# Nanobody mutations at an interface with the calcium uniporter protein

The target is the calcium uniporter protein from Obtectomera.

Target sequence: MFYSLVPEVSVTYRRGLPVITVPLPSRRERCRFTLRPVSQTVGDLLEQVKAEDRGVERAVALAADERVRIASSDTVESLLENDFRLLINDIEYYVKSPTQVCTLVI

Starting nanobody (numbered sequentially, not by an antibody scheme): DVQLQASGGGSVQAGGSLRLSCVASQNIDDFAFMGWYRQVPGSQRERVALISSDDTSYAGSVEGRFTISRDNAKNSIYLQMNNLKPEDSAVYYCRALGYGSYWGQGTQVTVSS

All structures and binding changes here are computational predictions rather than laboratory measurements.

## The CDR1 and CDR2 face

The first variant, F33S in CDR1, is predicted to destabilize the complex. The binder's Phe33 rests against the target's Pro37, Val38 and Glu77, whereas the serine version cannot be placed reliably. A small hydroxyl side chain probably cannot cover the surface that the ring does. The starting design remains the parent.

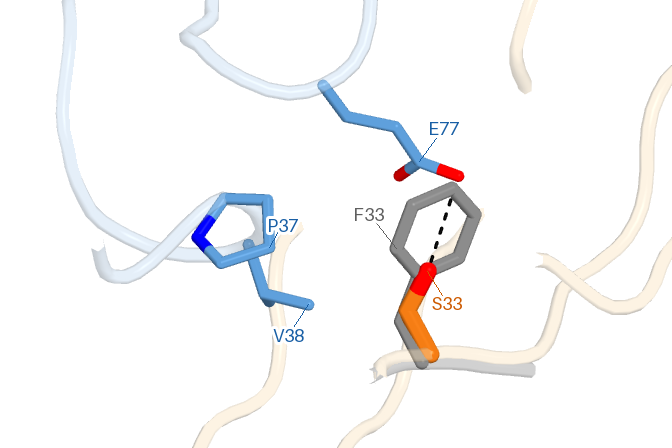
F33S beside target Pro37, Val38 and Glu77, with the old side chain in gray, the new one in orange and target residues in blue. In every panel, a dashed line is a polar contact in that particular model; some don't hold up in repeat predictions, and the text doesn't count them.

S53H, in CDR2, is expected to enhance affinity greatly and becomes the parent. Ser53 has no consistent partner, but histidine reaches the target's Leu17. The added packing seems to outweigh the loss of a salt bridge between binder Asp54 and target Arg36.

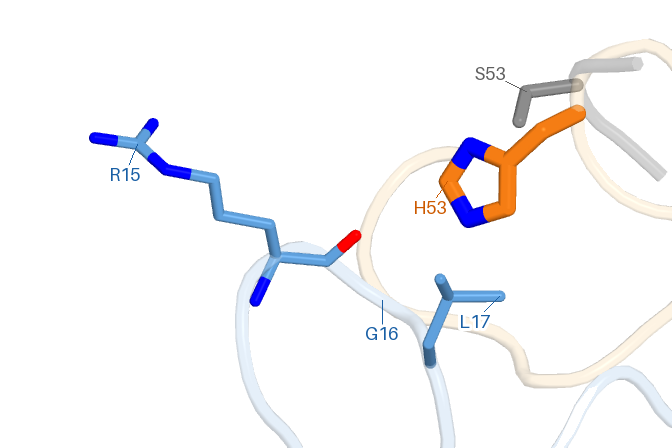
S53H with target Arg15, Gly16 and Leu17.

A32L/H53Q/D55W, spanning both loops, is predicted to be very damaging and is dropped. In the parent, Ala32 lies against target Tyr13 and Pro18, and His53 against Leu17. Binder Asp55 now pairs with target Arg36, sits against Val38 and Ser39, and hydrogen-bonds to that serine. Tryptophan removes the charge and leucine may crowd a small site, but the variant has no dependable pose and no single mutation can be blamed.

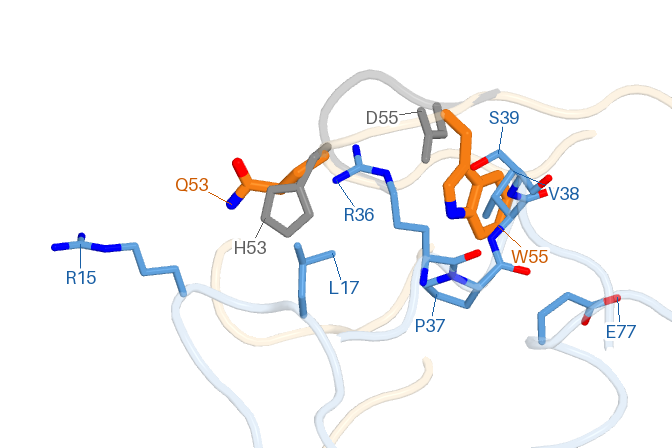
D55W and H53Q laid onto the parent's pose, with target Arg15, Leu17, Arg36, Pro37, Val38, Ser39 and Glu77.

## The CDR3 backbone and neighboring loops

G100H, in CDR3, is expected to hurt badly, so glycine stays. Gly100 makes a main-chain hydrogen bond with the backbone of target Pro98, and with histidine the binding mode becomes uncertain. Such a close approach may depend on glycine's small size or flexibility.

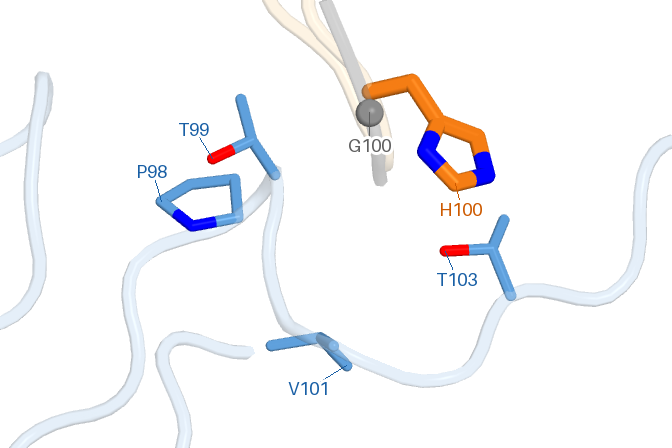
G100H near target Pro98, Thr99, Val101 and Thr103.

D54G/G98T, in CDR2 and CDR3, is predicted to stabilize the complex, and both mutations carry forward. Position 54 has no lasting target contact in either form, and Thr98 keeps the backbone hydrogen bond that Gly98 makes to target Tyr13. The contacts do not explain the gain, though moving a glycine from one loop to another could alter the shapes they prefer.

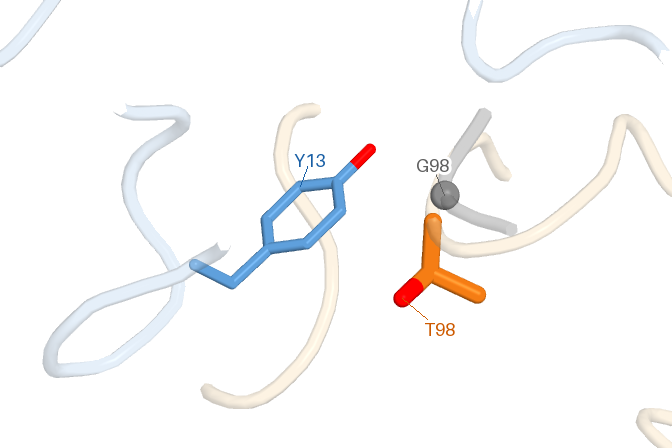
G98T next to target Tyr13.

With D29N/S52R/D55N, in CDR1 and CDR2, affinity is expected to fall sharply, and the parent stands. Binder Asp29 only grazes target Arg15 and Gly16, Ser52 leans on Val38, and Asp55 holds the salt bridge to Arg36. The variant finds no convincing placement. Neutral asparagine cannot replace that ion pair, and a bulky arginine may fit poorly at 52, but these effects cannot be separated here.

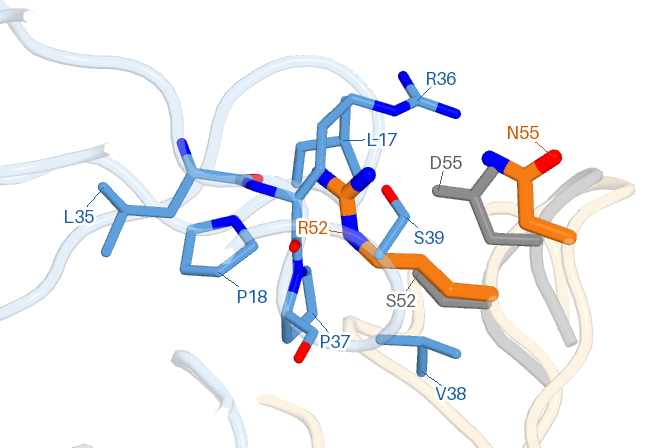
D55N and S52R superimposed on the parent's pose, with target Leu17, Pro18 and Leu35 through Ser39.

F31Y/I51Y/Y99E, one mutation in each CDR, is predicted to be advantageous and gives the new parent. Residue 31 brushes target Gly16 before and after, residue 51 gives up a marginal contact with Val38, and Glu99 lies against Tyr13 as Tyr99 does. Elsewhere, binder His53 gains a backbone hydrogen bond to target Arg36. The benefit may therefore come indirectly from a shift in CDR2, though which mutation drives it is unclear.

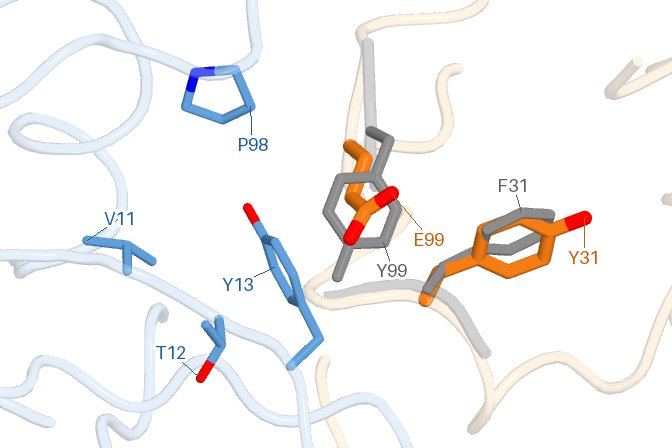
Y99E and F31Y with target Val11, Thr12, Tyr13 and Pro98.

## Around target Leu17, Val38 and Glu77

H53L is predicted to destabilize the complex severely and is not kept. In this parent, His53 hydrogen-bonds to the backbone of target Arg15, nestles against Gly16 and Leu17, and has its backbone bond to Arg36. Leucine offers similar bulk without side-chain hydrogen bonding, and its pose is unresolved, suggesting that the polar ring supplies more than hydrophobic surface.

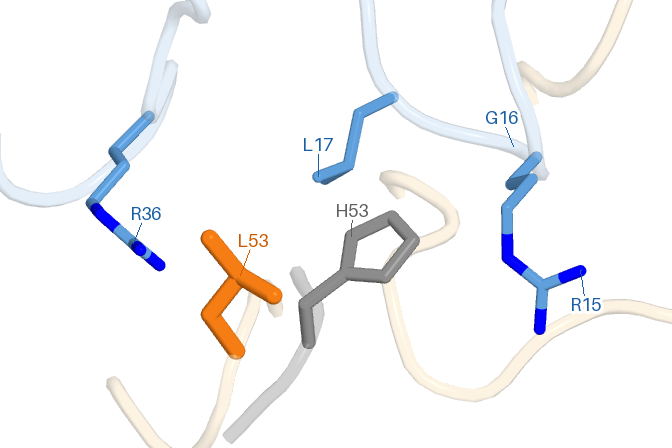
H53L among target Arg15, Gly16, Leu17 and Arg36.

Next door in CDR2, S52H is expected to reduce affinity greatly. Ser52 fits against target Val38, while the histidine variant yields no trustworthy complex. There may be too little room for a ring, which would also fit the earlier variant containing S52R. Serine is retained.

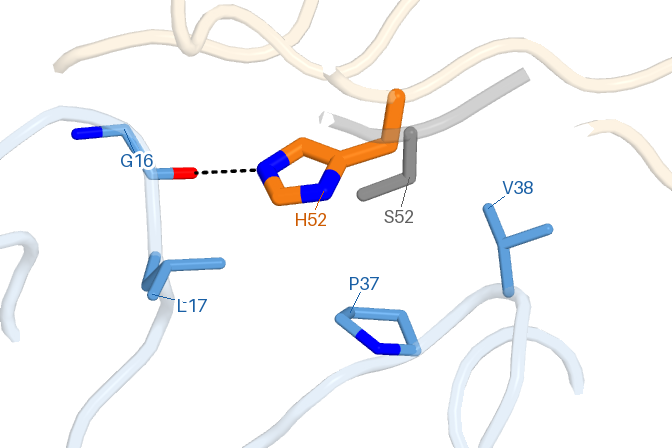
S52H with target Gly16, Leu17, Pro37 and Val38.

F33M, in CDR1, is predicted to be highly damaging, so Phe33 stays. Both side chains lie against target Glu77, so the contacts alone do not account for the drop. Together with F33S, the result suggests that this site prefers a broad, rigid ring to a small or flexible side chain.

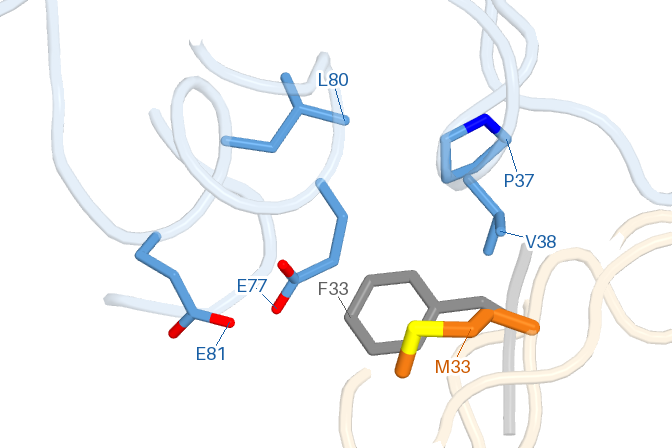
F33M beside target Pro37, Val38, Glu77, Leu80 and Glu81.

D30E/L50F/T98I, spread across the three CDRs, is expected to hurt a great deal and is discarded. In the parent, Asp30 skims target Gly16, Leu50 sits against Val38 and Glu77, and Thr98 has its backbone bond to Tyr13. The variant cannot be positioned with confidence. Phenylalanine might overfill the space at 50, although either accompanying mutation could be responsible.

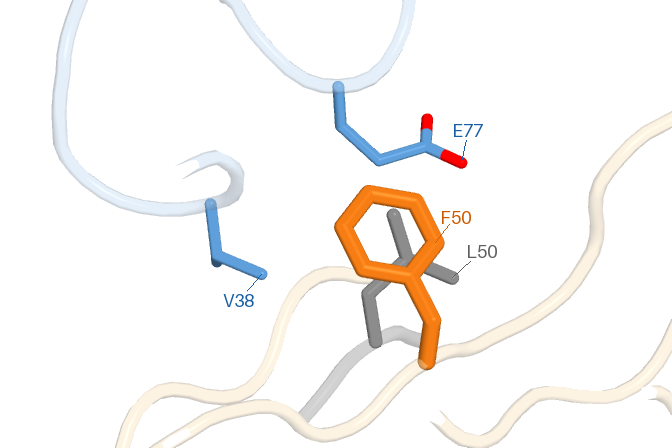
L50F with target Val38 and Glu77.

## The target loops around Pro98 and Gly16

G100E is predicted to destabilize the complex and is rejected. By now Gly100 only lightly touches target Pro98 and Val101, and glutamate finds no steady partner. A new contact between binder Phe33 and target Leu80 does not compensate. As with G100H, a side chain here may disturb the shape of CDR3.

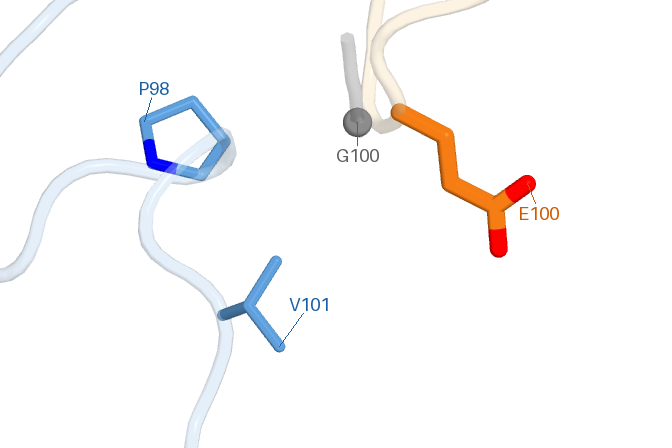
G100E near target Pro98 and Val101.

A large loss of affinity is predicted for H53I, leaving histidine in place. The parent's contacts with target Arg15, Gly16, Leu17 and Arg36 give way to an ill-defined pose. Since leucine fares similarly, an aliphatic side chain appears poorly suited to the polar backbone groups of this target loop.

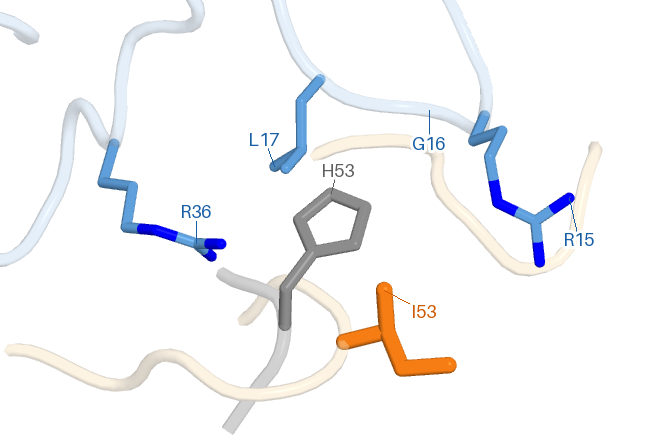
H53I among target Arg15, Gly16, Leu17 and Arg36.

S101R, in CDR3, is expected to hurt and is not carried forward. Ser101 rests on target Thr99, whereas arginine reaches Glu81 and Pro98, lying against them and hydrogen-bonding to their backbones. These attractive-looking contacts do not explain the result. Ordering and desolvating a long charged side chain may cost more than the new bonds return.

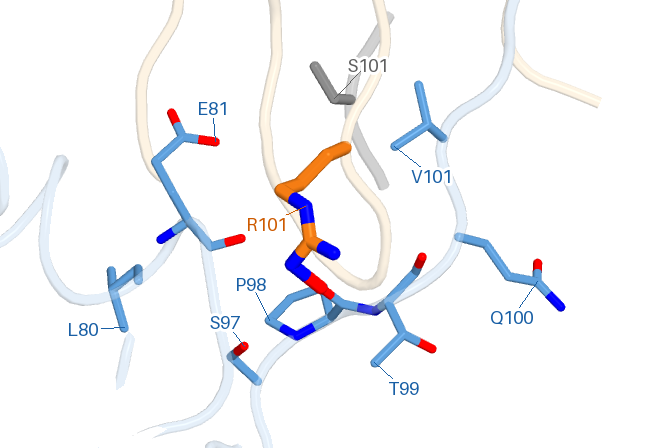
S101R with target Leu80, Glu81 and Ser97 through Val101.

## The edge near target Tyr13

Y31R, in CDR1, is predicted to be strongly damaging, and the parent is unchanged. Tyr31 has only a glancing contact with target Gly16, yet arginine leaves the complex without a reliable arrangement. So slight a contact hardly explains this. Perhaps an aromatic residue, whether phenylalanine or tyrosine, supports the loop's conformation.

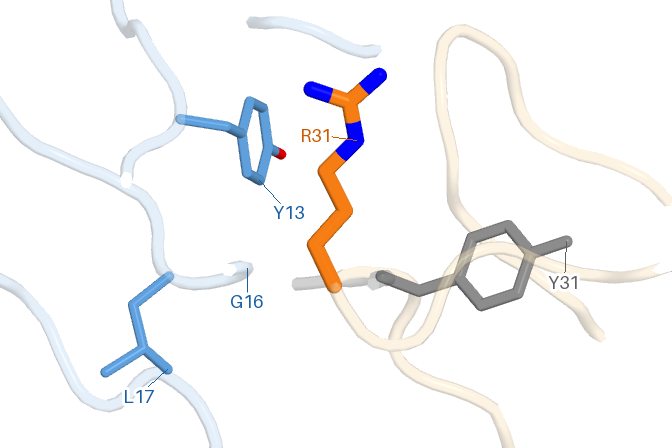
Y31R near target Tyr13, Gly16 and Leu17.

E99Y, which restores the original CDR3 residue, is expected to help and is kept. Both side chains lie against target Tyr13, but an aromatic ring plausibly matches it better than a carboxylate. The gain comes despite the loss of a main-chain hydrogen bond between binder Ala32 and target Gly16. It also indicates that the earlier F31Y/I51Y/Y99E variant owes its advantage to one or both of its other mutations.

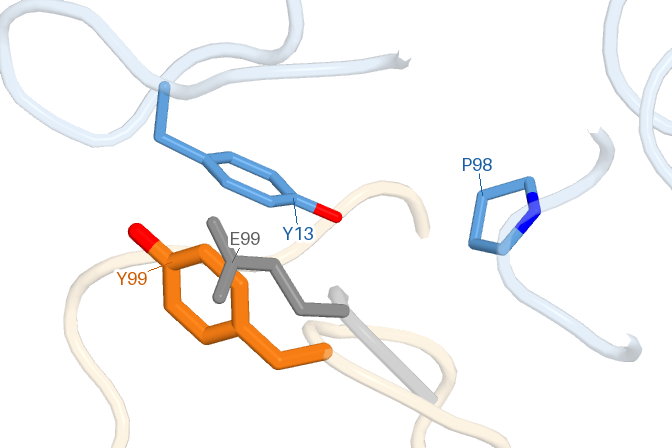
E99Y with target Tyr13 and Pro98.

## What the target surface favors

The best design carries F31Y/I51Y/S53H/D54G/G98T. It is predicted to form a much more stable complex than the starting nanobody, with a confidently modelled interface.

Final sequence: DVQLQASGGGSVQAGGSLRLSCVASQNIDDYAFMGWYRQVPGSQRERVALYSHGDTSYAGSVEGRFTISRDNAKNSIYLQMNNLKPEDSAVYYCRALTYGSYWGQGTQVTVSS

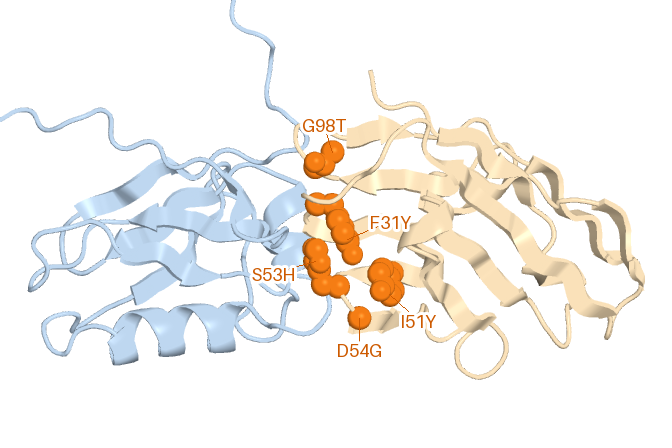
The whole final complex, with the target in pale blue, the binder in pale orange and side chains that differ from the start as orange spheres.

In CDR2, the predictions most clearly favor histidine at 53, which in the final model lies against target Gly16 and Leu17 and makes backbone-mediated hydrogen bonds with Gly16 and Arg36. They also favor a small Ser52 against target Val38. Leu50, against target Val38 and Glu77, and an acidic Asp55, facing Arg36 and Ser39, look worth keeping, although both were changed only in combinations.

Aromatic side chains are preferred at binder position 33 against target Glu77, at 99 against Tyr13, and at 31, whose main chain now bonds to that of Gly16. Near target Pro98 and Thr99, the small Gly100 and Ser101 are favored. Binder Arg47 and Arg95 form salt bridges with target Glu77 and Glu81 respectively, and Leu97 covers Pro98 and Thr99, but these positions are untested.

The predictions argue against aliphatic replacements for His53, against removing the rings at 31, 33 or 99, and against bulky side chains at 52, 100 or 101, even where a longer side chain adds hydrogen bonds.